# Editing a nanobody against an RsiV family protein

The starting design is a 122-residue nanobody that sits against a mostly loop-built surface of an RsiV family protein from Eubacteriales, using all three binding loops (CDRs) and part of its framework.

Starting design: QVQLQESGGGLVQPGGSLRLSCSASGSSGIIFSMGWYRQALGKQRELVANIFNSGREVYIDSVKGRFTISRDNAKNMVYLQMNSLKPEDTAVYFCNADLVRLGPTIIFGGYWGQGTQVTVSS

Target: QLNLPIFFKDSRYIRAISDNIKEQMRNQIKKDDTKSYFIDQDKDSPVKDFESINKYQDFYFNKNGNLVISFDEYEVAPGYMGAVEFVIPNKVIKRLR

This is the structural model for those sequences.
Amino acid sequence: QLNLPIFFKDSRYIRAISDNIKEQMRNQIKKDDTKSYFIDQDKDSPVKDFESINKYQDFYFNKNGNLVISFDEYEVAPGYMGAVEFVIPNKVIKRLR
Amino acid sequence: QVQLQESGGGLVQPGGSLRLSCSASGSSGIIFSMGWYRQALGKQRELVANIFNSGREVYIDSVKGRFTISRDNAKNMVYLQMNSLKPEDTAVYFCNADLVRLGPTIIFGGYWGQGTQVTVSS
């Protein structure tokens, strides 16, 4: 089983990917108010906000060669969202590979 | 560790109203959200409405303006007021709850009621 660090020379990939995922989450919520993710929650939420992936994050590369980050149900979103994936634009990670 | 019981389903004419109720009993963690899903014959179960511990309400587009979700925290009840019912609202409606354990946050959801039939027949 391959882990993310194999594909990156620069450890900053964790923050770059995580920030991009949060931007995608915010954009989805703006476009569709049925979407919910554990980001930007009220301070008294019993559920901790998603902050970052780690080096063991589930992922794959799609047919276009783009990195896809995969989360299990409940990992970053409430149950009605199911399992979720985020396609990472190559520009986000190109110089970190 | 949480038991959910729905009530309030039935047969109603188009344009009619029904109020679904769901009680949560048992104890374990904090109820983070409660919601309603529906499943029509031969179709996948779909979200109808959800209400979070924060009070935020979510509705799918097809029910906005017609359905209202509400929660009574003191009684551990959630309600779905369904107005202006249409034949396409016909389905079994399920109550759902997601709970969270304090400390390292783990959502342990997937608690479902048995379902209550709503039939809107012209």

All structures and effects on binding here are computed, and none has been tested experimentally. Numbering runs sequentially along each chain, without an antibody scheme.

The binder's Ile30 and Phe32 in CDR1, with Val100 and Ile107 in CDR3, cover a hydrophobic patch formed by target Phe38, Pro46, Val47 and Tyr74. Binder Asp98 hydrogen-bonds to that tyrosine. CDR2 meets target Thr34 through Ser36, Pro78 and Tyr80, while framework Lys64 forms a salt bridge with target Asp33.

Each candidate edits the working design, the best binder so far, and is compared with it.

## Phenylalanine 32 to leucine, tyrosine 59 to asparagine

The predicted effect of Leu32 and Asn59 is a reduction in binding. Leucine keeps target Pro46 and Val47 but loses Phe38, suggesting that the ring's reach matters. Position 59 in CDR2 only grazes target Thr34 either way, though it could share the blame.

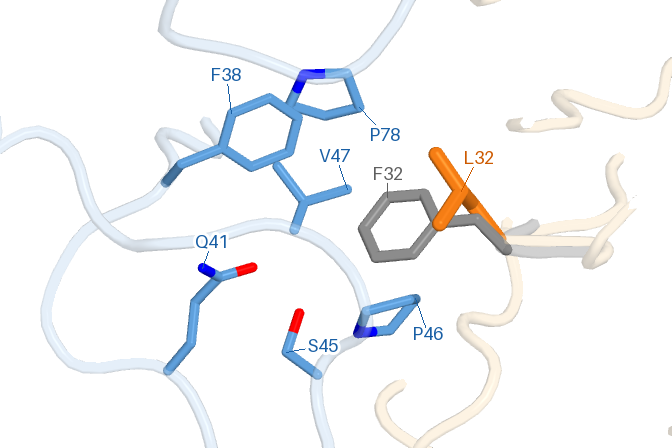
Phenylalanine 32 to leucine near target Phe38, Pro46 and Val47, with the old side chain gray, the new one orange and target residues blue. Throughout, dashed lines are the polar contacts of just the one model drawn; the discussion ignores those that don't recur across predictions.

## Valine 58 to glutamine, tyrosine 59 to tryptophan

Carrying Gln58 and Trp59, the modeled complex appears far less stable. Val58 rests against target Thr34 in the working design, and these CDR2 edits add polarity and bulk there. The candidate cannot be placed reliably, so its new contacts are unknown.

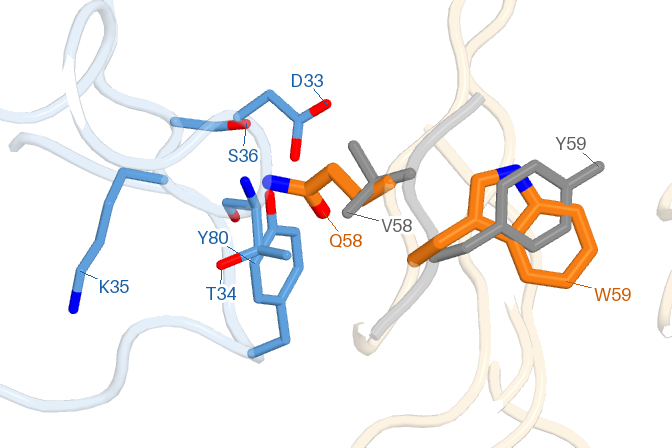
Valine 58 to glutamine and tyrosine 59 to tryptophan, laid onto the earlier pose near target Thr34 and Tyr80.

## Phenylalanine 32 to leucine, serine 54 to asparagine

Leu32 and Asn54 are predicted to render the nanobody a far weaker binder, with no dependable binding geometry. Ser54 in CDR2 only brushes target Asp42, so removing the ring from the hydrophobic patch seems the likelier cause, although neither edit is isolated.

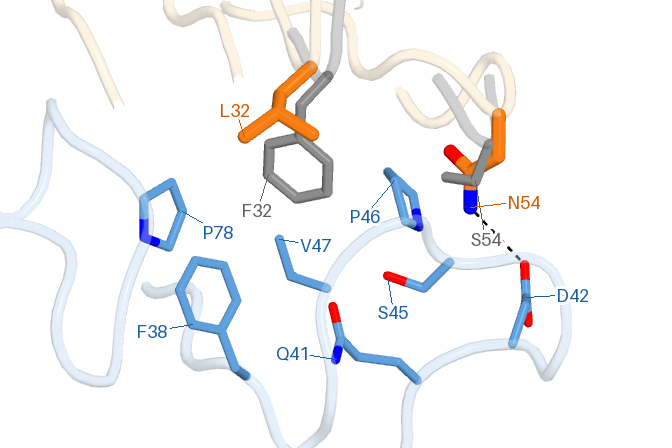
Phenylalanine 32 to leucine and serine 54 to asparagine, with target Phe38, Asp42 and Pro46.

## Phenylalanine 52 to tyrosine, arginine 56 to methionine

The computed affinity with Tyr52 and Met56 comes out far behind. In CDR2, Phe52 lies against target Pro78, and Arg56 hydrogen-bonds to target Ser36 and the Lys35 backbone. Methionine's side chain cannot donate such bonds, and tyrosine adds a hydroxyl to a nonpolar contact. Either might hurt, but the resulting pose is uncertain.

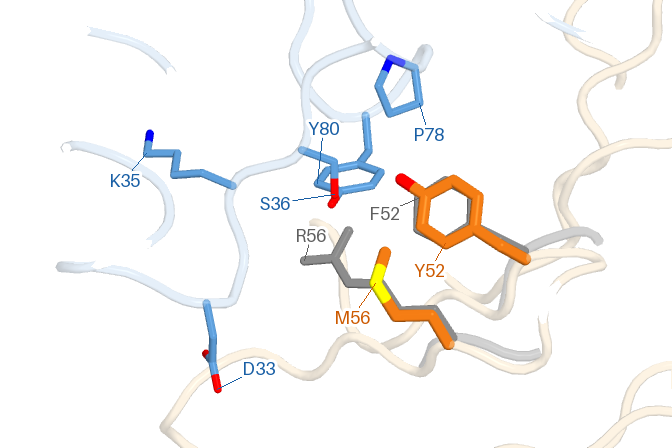
Phenylalanine 52 to tyrosine and arginine 56 to methionine, laid onto the earlier pose near target Lys35, Ser36 and Pro78.

## Isoleucine 30 to alanine, phenylalanine 32 to tryptophan

With Ala30 and Trp32, the candidate is expected to bind far less strongly. Alanine removes most of a side chain that touches target Pro46, while tryptophan may crowd target Phe38 and Val47. No trustworthy pose is available to check either idea.

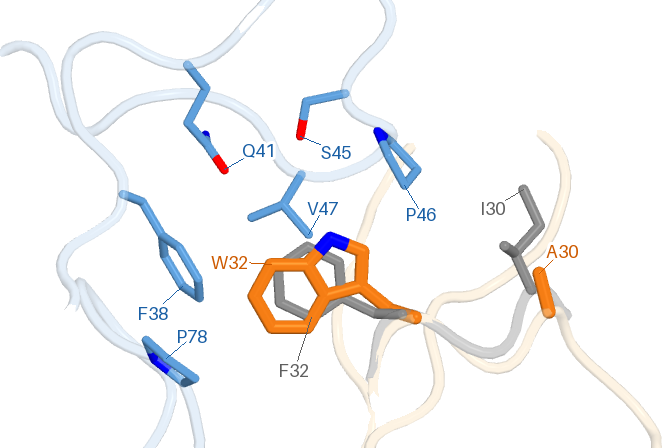
Isoleucine 30 to alanine and phenylalanine 32 to tryptophan, beside target Phe38, Pro46 and Val47.

## Phenylalanine 32 to valine, arginine 56 to tyrosine

Predicted affinity with Val32 and Tyr56 is severely compromised, and the binder's placement is unresolved. Valine is probably too short to span the patch, and a rigid tyrosine may not reproduce arginine's bonds to target Lys35 and Ser36.

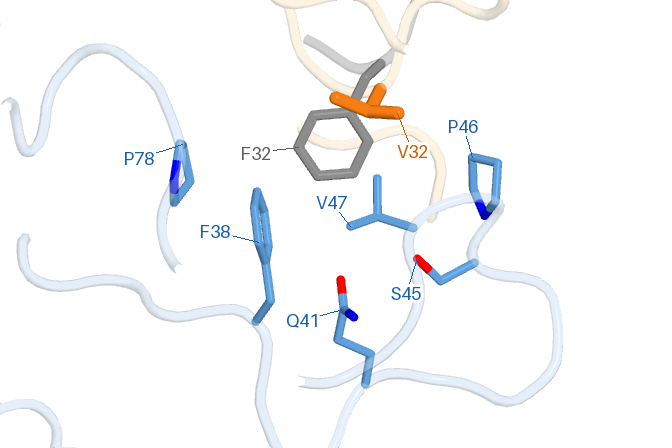
Phenylalanine 32 to valine, with target Phe38, Pro46 and Val47.

## Serine 54 to threonine, phenylalanine 108 to tryptophan

The modeled effect of Thr54 and Trp108 is an improvement in binding. Phe108 in CDR3 has no lasting target contact, whereas tryptophan's larger ring system reaches target Phe38, Val47 and Tyr74. Thr54 settles against target Asp42, and binder Leu102 replaces Val100 on target Pro46. The added hydrophobic coverage plausibly helps, though threonine may contribute. Both edits enter the working design.

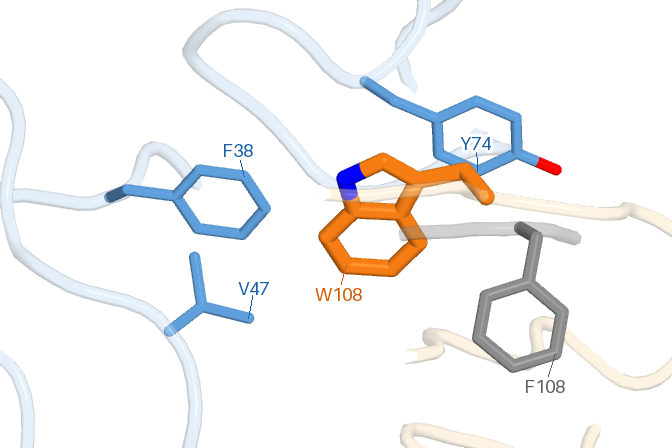
Phenylalanine 108 to tryptophan, with target Phe38, Val47 and Tyr74.

## Phenylalanine 32 to methionine, asparagine 50 to aspartate

With Met32 and Asp50, the computed complex appears far less stable and has no well-defined arrangement. Methionine trades a flat ring for a flexible chain, and aspartate puts a charge where CDR2 meets target Tyr80. Partly burying that charge could be costly.

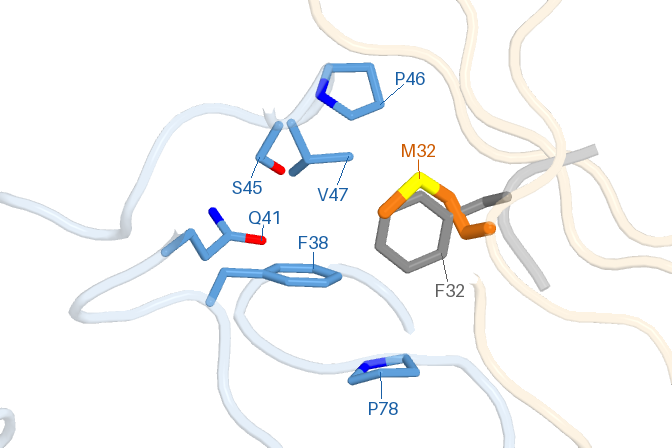
Phenylalanine 32 to methionine, near target Phe38, Pro46 and Val47.

## Phenylalanine 52 to leucine, arginine 56 to lysine

Leu52 and Lys56 render the nanobody a stronger binder in the prediction. Leucine touches target Tyr80 as well as Pro78. Lysine keeps the hydrogen bond to target Ser36 and restores one to the Lys35 backbone, which arginine no longer makes in the working design.

Binder Phe32 also gains target Pro78, and binder Val58 gains Tyr80. A close approach of like charges, binder Asp61 and target Asp33, disappears, as does the bond from binder Asp98 to the target Gly79 backbone. Together these shifts suggest a snugger fit, and both edits are kept.

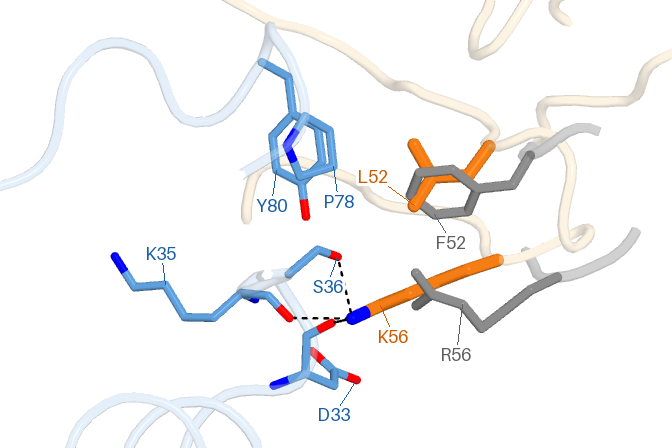
Phenylalanine 52 to leucine and arginine 56 to lysine, with target Lys35, Ser36, Pro78 and Tyr80.

## Phenylalanine 32 to leucine, leucine 52 to tyrosine

Predicted affinity with Leu32 and Tyr52 falls far behind the working design. Both replaced residues touch target Pro78, so shrinking one and enlarging the other may disrupt a shared surface. The pose is too uncertain to say more.

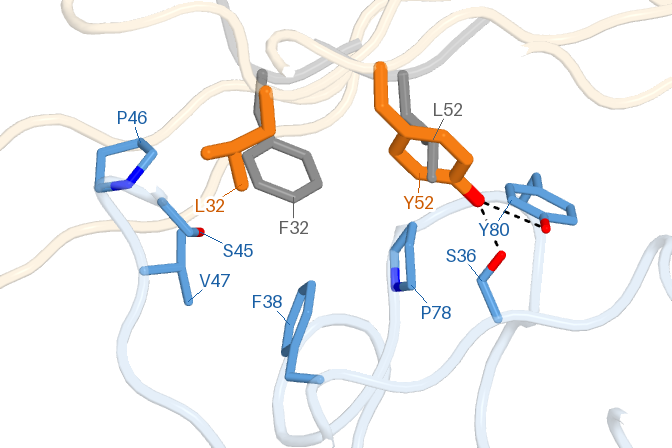
Phenylalanine 32 to leucine and leucine 52 to tyrosine, near target Phe38, Pro78 and Tyr80.

## Isoleucine 30 to histidine, asparagine 50 to phenylalanine

The candidate with His30 and Phe50 is predicted to bind far less strongly. Yet histidine still meets target Pro46, phenylalanine still meets target Tyr80, and binder Asp98 regains its bond to target Gly79. The contacts do not explain this loss.

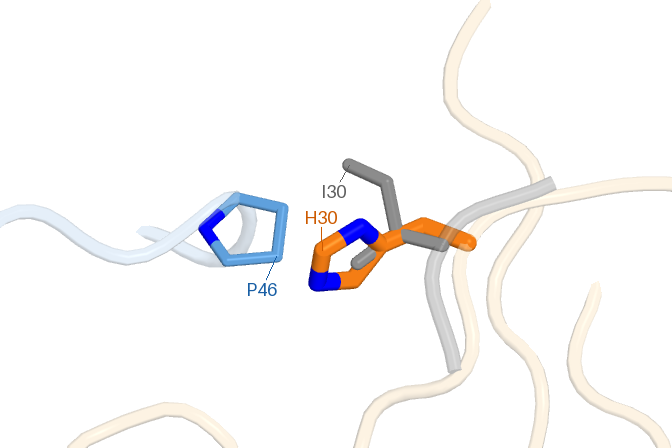
Isoleucine 30 to histidine, beside target Pro46.

## Phenylalanine 32 to leucine, leucine 52 to glutamate

With Leu32 and Glu52, computed affinity is badly compromised, and no reliable pose emerges. Besides the loss of the CDR1 ring, a carboxylate probably suits the largely nonpolar surfaces of target Pro78 and Tyr80 poorly.

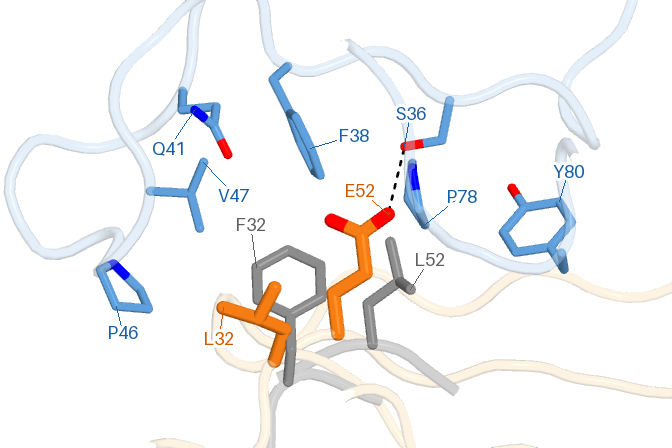
Phenylalanine 32 to leucine and leucine 52 to glutamate, with target Phe38, Pro78 and Tyr80.

## Valine 100 to leucine, glycine 109 to histidine

The predicted effect of Leu100 and His109 is roughly neutral. Position 100 shifts from target Val47 to Pro46, which binder Leu102 gives up, while position 109 only skims target Tyr74 either way. These CDR3 edits seem merely to reshuffle contacts and are not kept.

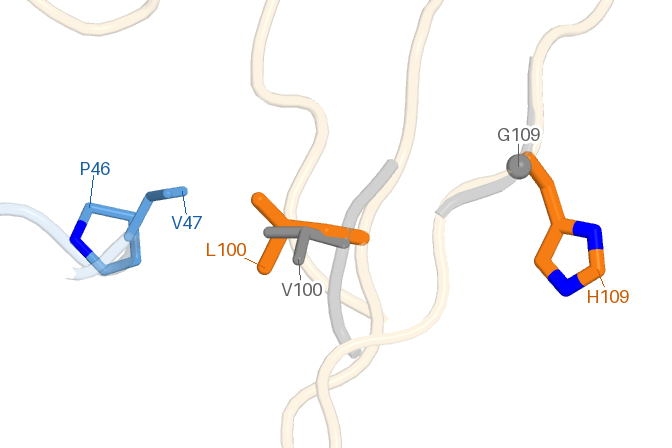
Valine 100 to leucine and glycine 109 to histidine, with target Pro46 and Val47.

## Leucine 52 to tryptophan, valine 58 to isoleucine

Carrying Trp52 and Ile58, the modeled complex appears far less stable. Isoleucine keeps valine's partners, and tryptophan adds target Ser36. However, binder Phe32 loses target Pro78, Lys56 loses its bond to target Lys35, and Asp61 again approaches target Asp33. Binder Tyr37 replaces Asn50 on target Tyr80. The extra bulk may unsettle its neighbors.

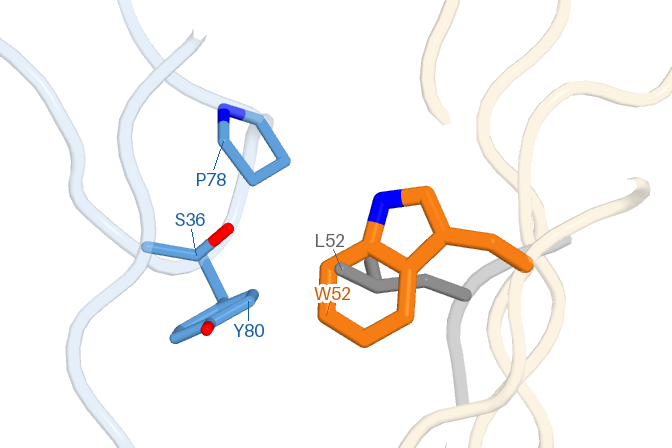
Leucine 52 to tryptophan, among target Ser36, Pro78 and Tyr80.

## Isoleucine 30 to leucine, tryptophan 108 to asparagine

Leu30 and Asn108 are expected to make the binder weaker. Asparagine lets go of target Phe38, Val47 and Tyr74, leucine hardly reaches target Pro46, and binder Asp98 loses its bond to Tyr74. Gains elsewhere, including a backbone hydrogen bond between binder Thr105 and target Lys48, apparently cannot compensate.

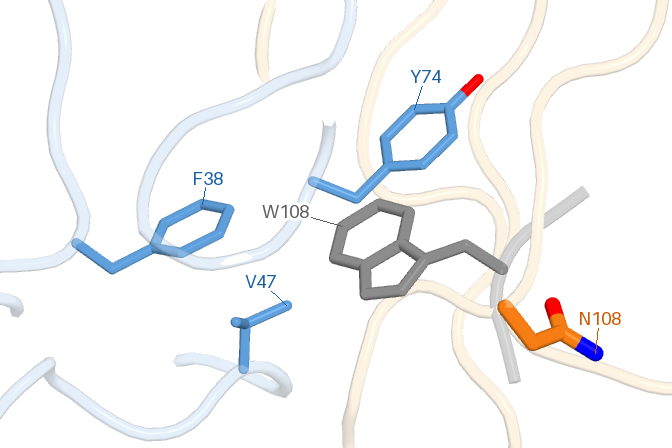
Tryptophan 108 to asparagine, with target Phe38, Val47 and Tyr74.

## Threonine 54 to asparagine, leucine 102 to proline

The computed affinity with Asn54 and Pro102 comes out ahead. Thr54 by now has no consistent contact, and asparagine only grazes target Asp42. Proline retains target Pro46, while binder Val100 regains that residue and binder Ile106 reaches target Val47. Proline's restricted backbone may hold CDR3 in a useful shape, though its contribution is not isolated. Both edits are carried forward.

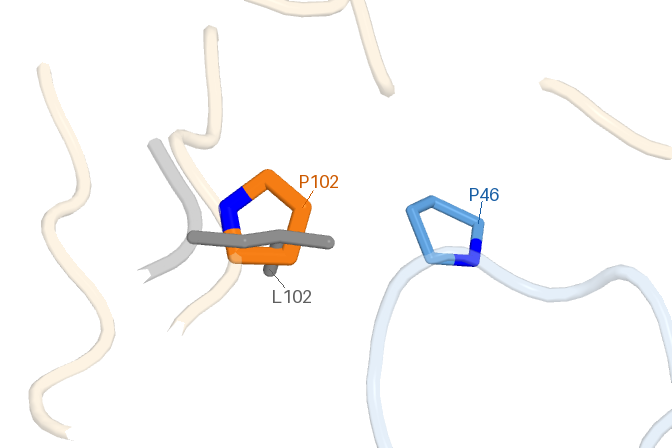
Leucine 102 to proline, beside target Pro46.

## Isoleucine 30 to valine, asparagine 50 to methionine

With Val30 and Met50, the candidate is predicted to bind about as strongly as the working design. Valine preserves the contact with target Pro46 and methionine the one with target Tyr80, so both seem tolerated. Neither is adopted.

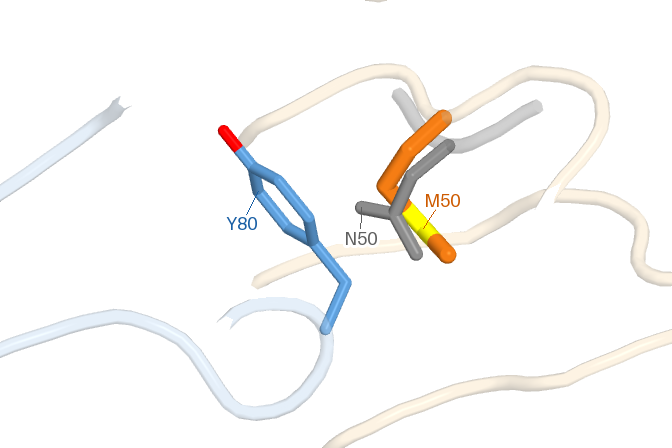
Asparagine 50 to methionine, beside target Tyr80.

## The final design

The best design overall carries phenylalanine 52 to leucine, serine 54 to asparagine, arginine 56 to lysine, leucine 102 to proline and phenylalanine 108 to tryptophan. Its interface is modeled with confidence, and its predicted binding is far better than the starting design's.

Final sequence: QVQLQESGGGLVQPGGSLRLSCSASGSSGIIFSMGWYRQALGKQRELVANILNNGKEVYIDSVKGRFTISRDNAKNMVYLQMNSLKPEDTAVYFCNADLVRPGPTIIWGGYWGQGTQVTVSS

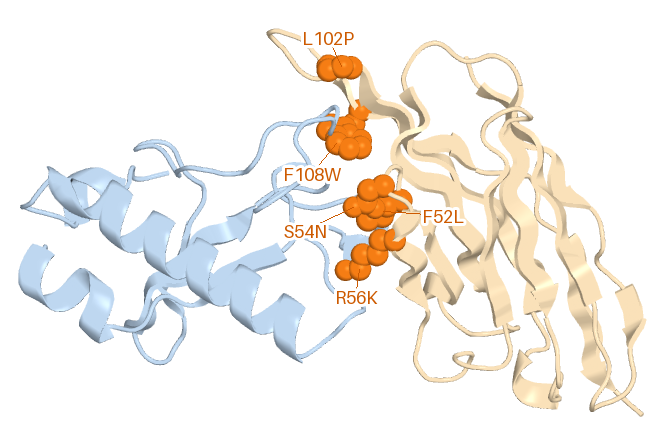
The final complex, with the target pale blue, the binder pale orange and side chains that differ from the start as orange spheres.

## What this target wants

The predictions favor broad hydrophobic coverage of target Phe38, Pro46, Val47 and Tyr74. The binder supplies it through aromatic Phe32 and Trp108, supported by Val100, Pro102, Ile106 and isoleucine or valine at position 30.

Around target Pro78 and Tyr80, they favor moderately sized, uncharged binder residues: Leu52, Val58 and asparagine or methionine at position 50. Polar contacts complete the interface, with binder Lys56 hydrogen-bonding to the target loop from Asp33 to Ser36, Lys64 pairing with target Asp33, and Asp98 bonding to target Tyr74.

The predictions argue against replacing binder Phe32, since every candidate that does so fares worse. They also disfavor candidates with tyrosine, tryptophan or glutamate at 52, aspartate or phenylalanine at 50, methionine or tyrosine at 56, or asparagine at 108. Because the edits come in pairs, each single-position preference remains an inference.